The binder covers a surface of a bacterial histidine phosphatase family protein where two arginines lie beside a glycine-rich loop, with a tryptophan and a pair of aspartates nearby. The binder is a nanobody, and it reaches this surface mainly through its third hypervariable loop, CDR3.

Target sequence: MPAIEVRRHTMRTPGGNHLDQSGVTLARLVGANLGPFSMVVTSPVTRAYETALAMGFAVDRTDAHLGLIPDVVDHGVTWNAGFAEWARASHSEPAVARYCTVLHDWCAKVASALPGDETALLISHGGVVEAIAVGCMRNADPGEVHAWGGAVRYTEGVRLTFDTHTRQFTGCAVIRVEEAPPDR

Starting nanobody: DVQLVESGGGLVHPGGSLRLSCAASGRPLSTYDVGWFRQAPGKDREFVAAIIRGGDNTYYADSVQGRFTISRDNDKNSVYLQMNSLKPEDTAVYYCAAGRSYDDDLGEEDFKYWGRGTQVTVSS

Co-folded model of the target and the binder:
Amino acid sequence: MPAIEVRRHTMRTPGGNHLDQSGVTLARLVGANLGPFSMVVTSPVTRAYETALAMGFAVDRTDAHLGLIPDVVDHGVTWNAGFAEWARASHSEPAVARYCTVLHDWCAKVASALPGDETALLISHGGVVEAIAVGCMRNADPGEVHAWGGAVRYTEGVRLTFDTHTRQFTGCAVIRVEEAPPDR
Amino acid sequence: DVQLVESGGGLVHPGGSLRLSCAASGRPLSTYDVGWFRQAPGKDREFVAAIIRGGDNTYYADSVQGRFTISRDNDKNSVYLQMNSLKPEDTAVYYCAAGRSYDDDLGEEDFKYWGRGTQVTVSS
């Protein structure tokens, strides 16, 4: 099955737009065991673009779907809340539900365009990773979502498997990185 | 959604102090991250200090750590930058900025709303 691997960017200089040295070092450590990817797409935000480069991958394009969460959505979800809160908000907040649907549709297009059983790397932001997982895995039961755990840390993410026959996402594996520091 | 107005800039001698104010209208600043940035002539705009929504967590650039203090007054819908022990190198236009980022702190790309700036000049 084709897959998408969606990861949060690495660390940057506090208050700056560019990765700091610790962020580069973490991204390089993580990237050394990844790939190959047939497609690499990032948020247009500098820290996400640079994360892909620091991991060792050329960027095929940027896309605004992977960018910062719109204000109306951000107001509907608690900061750093994790997968279960995103799932809850997607059922109770119309703006969140709509956002998760838009992300699902975009991710399905990306996965459908992959040749064979290949994987796309998508570099995005905390919150967006969780929204993508919740949107794509809309049939996951609450126990499964709870087992995904807390919010993703730097370079962490999800791997989503896509069935091209049914055009559905059929699996979500959360990717944890032991070396990832807590949020600043 | 939010309009920001800076005030309190001016001319001060080295070693002096100034207090900058950032007053907001439209929405409560308590729901945004609020930062101060500055731009000296011929230089890129740089981060100075920020205070995070939902709490009192603060961050400072290394060049101002220990001399500048950011604070928030929710009743006045305002954020302040107390600048002590001012140096000529602190001369710049200072901008207040507000943003909401679910993801991370405090880069210039995370701030959607910007004031027009207030001039601070530190000169003998």

Residues are numbered sequentially along each chain, without an antibody numbering scheme. Every complex described here is a model, and every binding outcome is a prediction drawn from such models. Each variant is built on the baseline, the best design up to that point, and compared with it.

The first variant is Y32V + E109S. Binder Y32, in CDR1, only grazes target H75, while E109, in CDR3, packs against target N17, V45 and T46 and hydrogen-bonds to N17 and T46. The variant ranks far lower, and no reliable pose emerges. Serine is probably too short to fill the glutamate's place, although the tyrosine's loss may contribute.

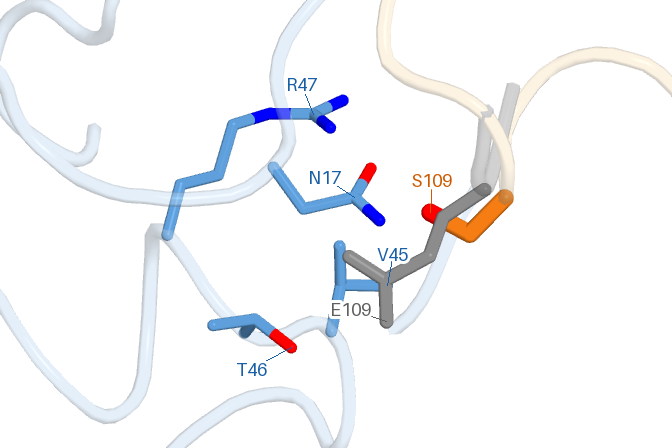
E109S overlaid on the earlier pose near target N17, V45, T46 and R47, with the old side chain gray, the new one orange and target residues blue. In every panel, a dashed line is a polar contact in that particular model; the text goes by what most predictions agree on, which may be fewer bonds.

D105R + G107Y alters two CDR3 positions. Binder D105 makes a backbone hydrogen bond to target R12, and G107 lies lightly against target R12, G15, G16 and N17. Predicted affinity decreases sharply, and the binder cannot be placed with confidence. An arginine could be repelled by target R12, and a tyrosine could crowd the space a glycine occupied; either might suffice.

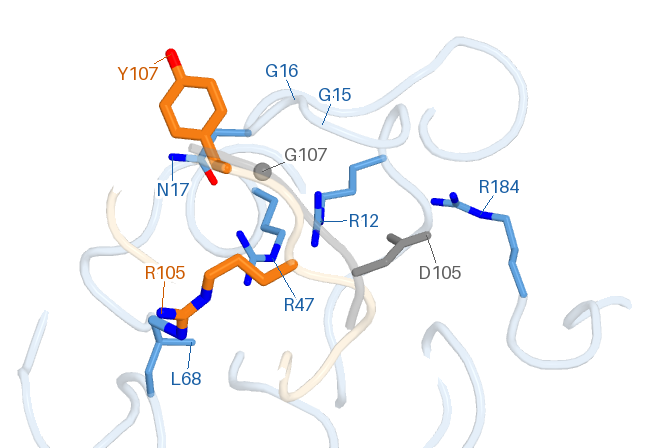
D105R + G107Y near target R12, G15, G16, N17, R47 and R184.

D110N replaces a CDR3 aspartate that forms salt bridges with both target R12 and R47. This variant ranks far below the baseline, and its pose is uncertain. Asparagine keeps nearly the same shape but has no charge, which suggests that the two arginines need a negative partner here.

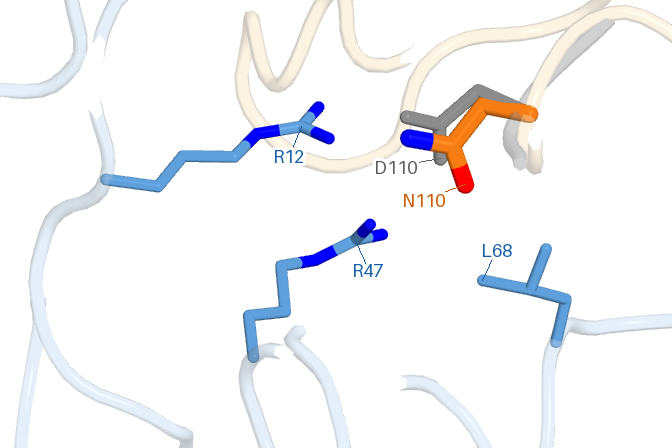
D110N overlaid on the earlier pose, with target R12, R47 and L68.

In E108L, the original CDR3 glutamate contacts target N17 through a backbone hydrogen bond. Predicted affinity decreases. The leucine hardly reaches N17, the neighboring binder E109 loses its hold on that residue, and binder D104 exchanges a bond to target Y154 for packing on W79. Since leucine has the same backbone groups, the likely cause is a shift in the loop.

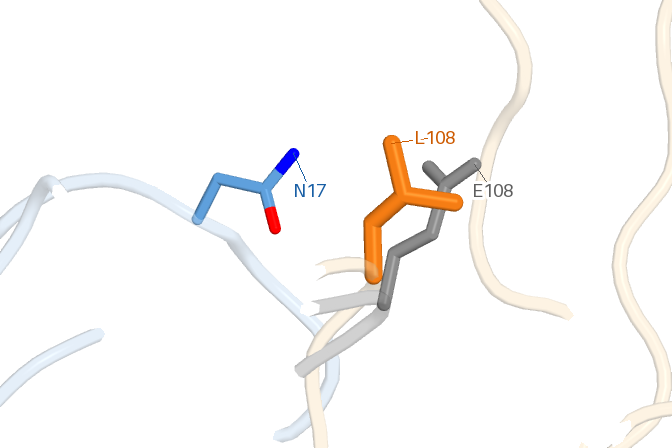
E108L beside target N17.

D104A + D110A removes two CDR3 carboxylates. Binder D104 pairs with target R12 and hydrogen-bonds to Y154, while D110 bridges target R12 and R47. The result ranks much lower and yields no dependable pose. Losing the charge at 110 was already damaging by itself, so this variant says little about 104.

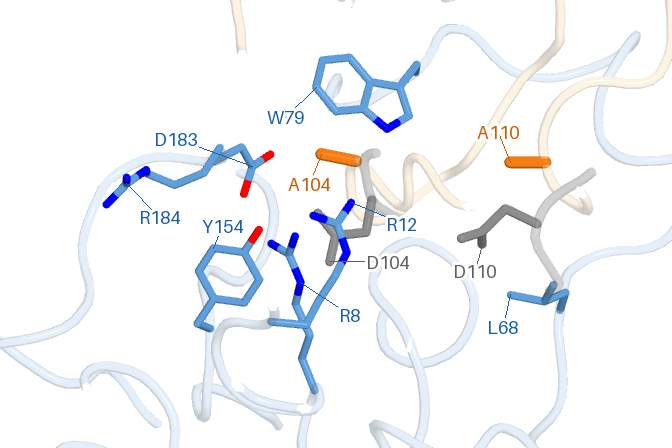
D104A + D110A among target residues including R8, R12, W79 and Y154.

K112R exchanges one positive side chain for another near the end of CDR3, where the lysine forms a salt bridge with target D71. Predicted affinity increases, and the variant becomes the baseline. The arginine hydrogen-bonds to the backbone of target I69 and packs on P70 and D71. Binder R27 and Y32 also engage D71, and D103 gains a salt bridge to target R12, though R100 and Y102 lose some contacts. Fuller coverage around D71 may account for the gain.

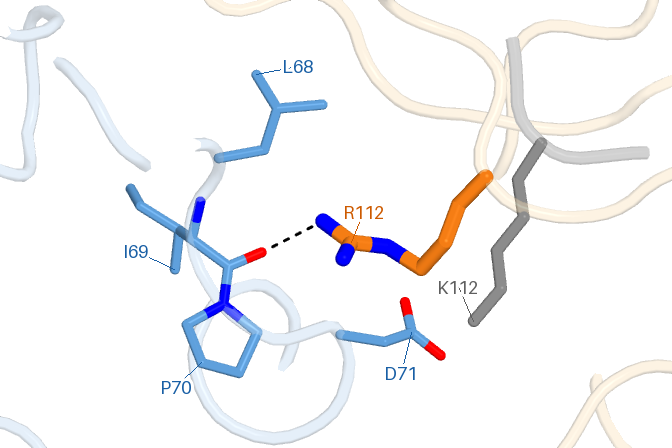
K112R beside target L68, I69, P70 and D71.

F111A + R112K trims a CDR3 phenylalanine that has no persistent contact with the target and restores lysine in place of the arginine lying on target I69, P70 and D71. The variant ranks far higher and is carried forward. The lysine keeps the backbone bond to I69, while the alanine makes no lasting contact either. Because this design differs from the start only by F111A, that substitution earns the credit. Its own contacts offer no explanation; perhaps removing the ring lets CDR3 settle more favorably.

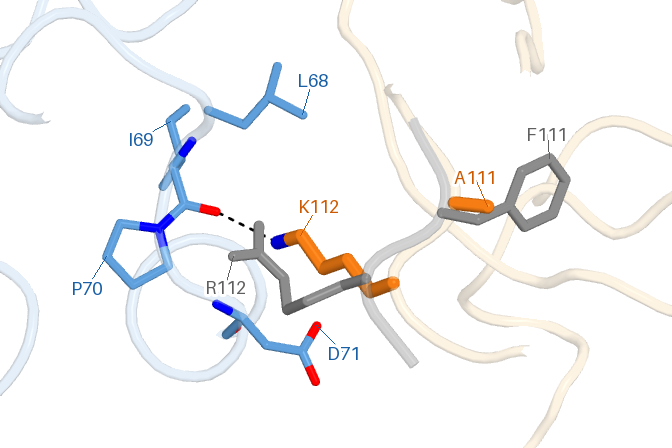
F111A + R112K, with target L68, I69, P70 and D71.

L106I changes the branching of a CDR3 side chain that just brushes target G15. The ranking is essentially unchanged, so leucine stays. Isoleucine makes only glancing contact with target R12 and G15, and binder Y113 gains packing on target D71. A position so lightly engaged probably has little means of distinguishing the two isomers.

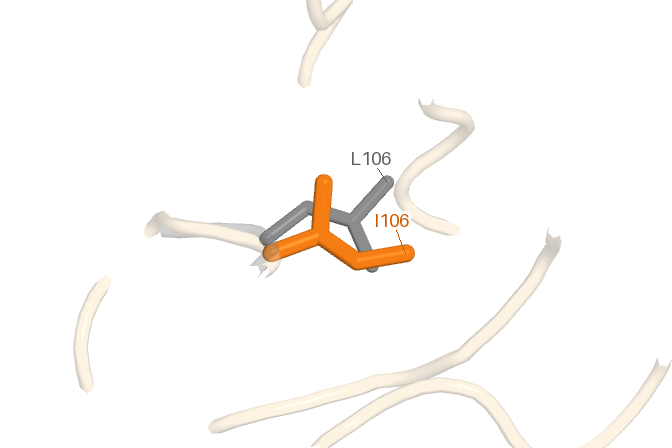
L106I, with no target residue near enough to be drawn.

R27L + E108R combines a CDR1 arginine that skims target D71 and H75 with a CDR3 glutamate that now skims target G15 and N17. Predicted affinity decreases steeply. L27 makes no stable contact, R108 remains peripheral, and binder Y32 and E109 lose contacts with target D71 and N17, respectively. Both replacements at 108 thus coincide with a loosened E109, but the removal of a positive charge near D71 could matter too.

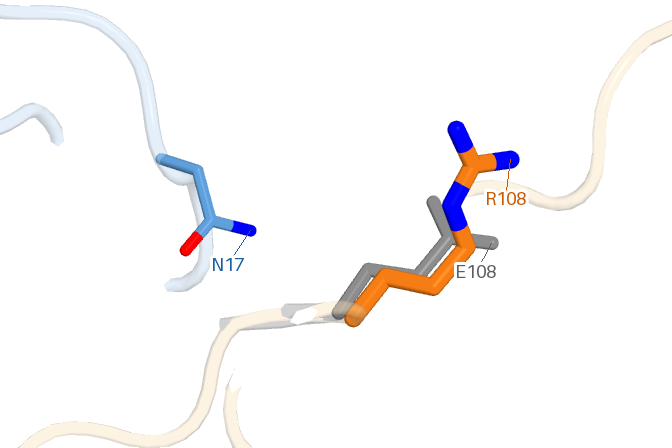
E108R beside target N17.

D103L puts a hydrocarbon in place of a CDR3 aspartate that forms salt bridges with target R8, R12 and R47. Predicted affinity holds about level, and the baseline stands. Leucine packs on target W79, N80 and G126 and makes a backbone hydrogen bond to R8. The new packing may offset the lost ion pairs, whose net value can be modest because charged groups must shed water to form them.

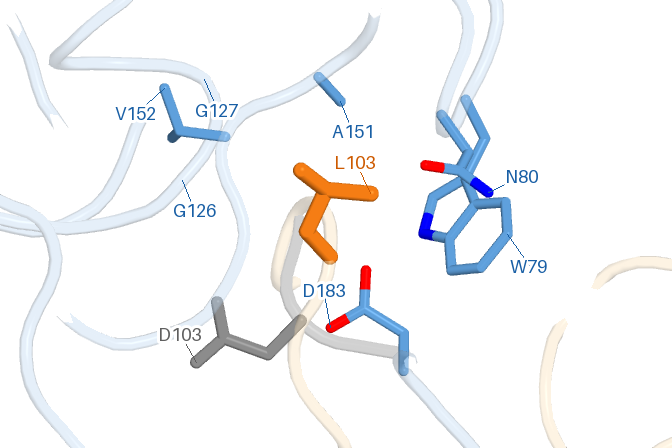
D103L with the old binder overlaid on the new pose, near target residues including W79, N80, G126 and G127.

D105E lengthens an aspartate that, in this baseline, packs on target R12 and P14, pairs with R12 and R184, and hydrogen-bonds to the G15 backbone. The variant ranks about the same and is not kept. Glutamate preserves most of these contacts, with a backbone hydrogen bond to R12 in place of that salt bridge. The site apparently has room for an extra methylene without rewarding it.

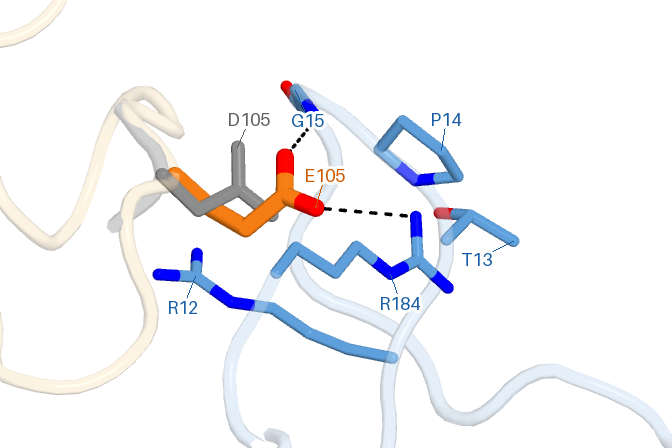
D105E beside target R12, T13, P14, G15 and R184.

R100S + E109G shortens two CDR3 residues. Binder R100 packs on target D74 and H75 and forms a salt bridge with D74, while E109 rests against target N17, V45 and T46. The pair ranks far lower. Serine manages a hydrogen bond to D74, but glycine has no consistent contact, and binder D103 loses its bridge to target R12. This echoes the earlier result with a short residue at 109, although neither variant isolates that position.

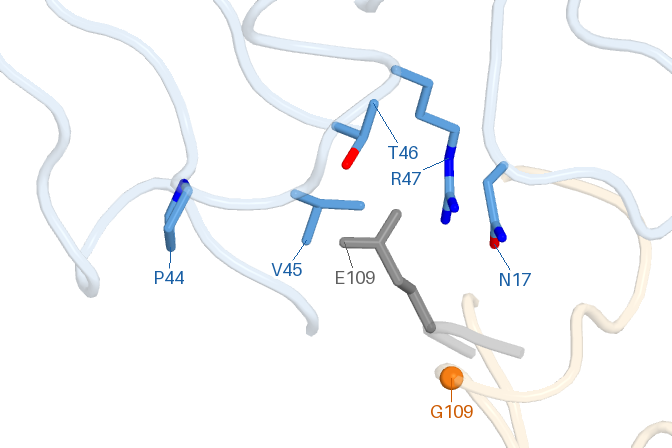
E109G beside target N17, P44, V45, T46 and R47.

D104M replaces an aspartate that now packs on target W79 and R184. There is no appreciable change in predicted affinity, and aspartate is retained. Methionine still packs on W79, and binder D105 gains a backbone bond to target R12. The charge at 104 appears dispensable in this baseline.

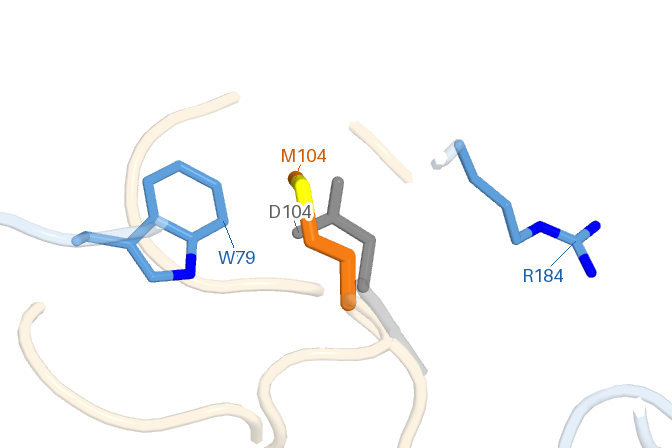
D104M with target W79 and R184.

D105N neutralizes the aspartate that lies on target R12 and P14, pairs with R12 and R184, and bonds to the G15 backbone. This variant ranks higher and becomes the baseline. Asparagine gives up the salt bridges but keeps the packing, bonds to R12 through the backbone, and hydrogen-bonds to the main chain of both T13 and G15. Binder E108 also regains its bond to target N17. An amide can donate hydrogen bonds as well as accept them, which plausibly suits this stretch of backbone better than either carboxylate.

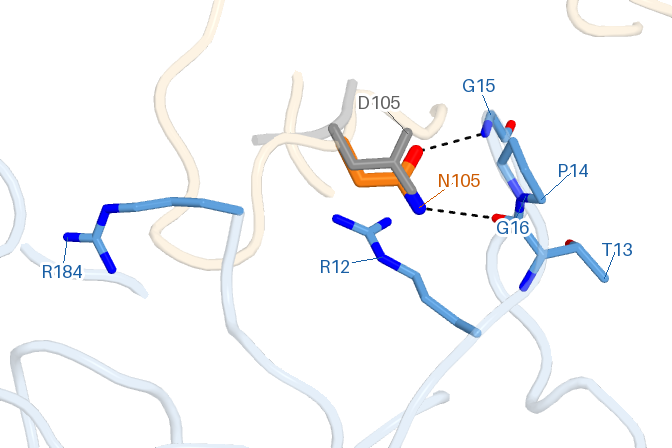
D105N beside target R12, T13, P14, G15, G16 and R184.

D110N is applied to this baseline, where the aspartate still bridges target R12 and R47. Predicted affinity decreases greatly. The asparagine makes only faint contact with target R12 and L68. Binder T31 and Y32 lose their contacts with target H75 and D71, and new contacts by binder F47 and Y102 evidently do not compensate. The same result in two backgrounds points to the charge at 110 as an anchor.

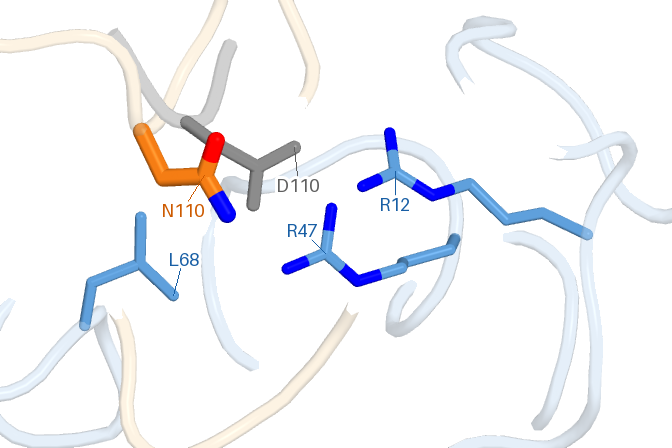
D110N with target R12, R47 and L68.

The best design overall carries D105N + F111A. It ranks far higher than the start, and its interface is modeled with confidence.

Final nanobody: DVQLVESGGGLVHPGGSLRLSCAASGRPLSTYDVGWFRQAPGKDREFVAAIIRGGDNTYYADSVQGRFTISRDNDKNSVYLQMNSLKPEDTAVYYCAAGRSYDDNLGEEDAKYWGRGTQVTVSS

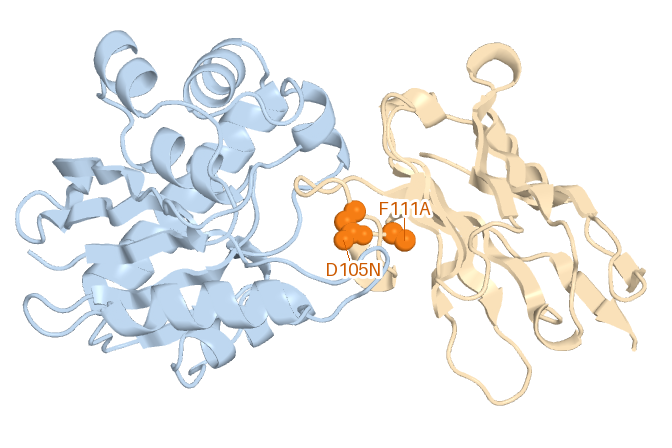
The final complex, with the target pale blue, the binder pale orange and the side chains that differ from the start shown as orange spheres.

For this target, the predictions most clearly favor a carboxylate at binder position 110, facing target R12 and R47. They favor asparagine at 105, against the target backbone from R12 to G15, and alanine over phenylalanine at 111, despite its lack of direct contact. Glutamate is the preferred choice at 108 and, on less direct evidence, at 109, where it fits against target N17, V45 and T46.

The remaining modeled interface rests on binder R100 against target D74 and H75, a positive residue at 112 joining Y32 and Y113 around target D71, and the ring of binder Y102, never varied, against target I69, W79, N80, G126 and G127. Positions 103, 104 and 106 accept the hydrophobic replacements tried, without predicted gain. The changes to avoid are neutralizing 110 and putting leucine at 108. Shortening 100 or 109, placing arginine at 105 or 108, enlarging G107, and replacing R27 or Y32 also look risky, though each was tested only alongside another substitution.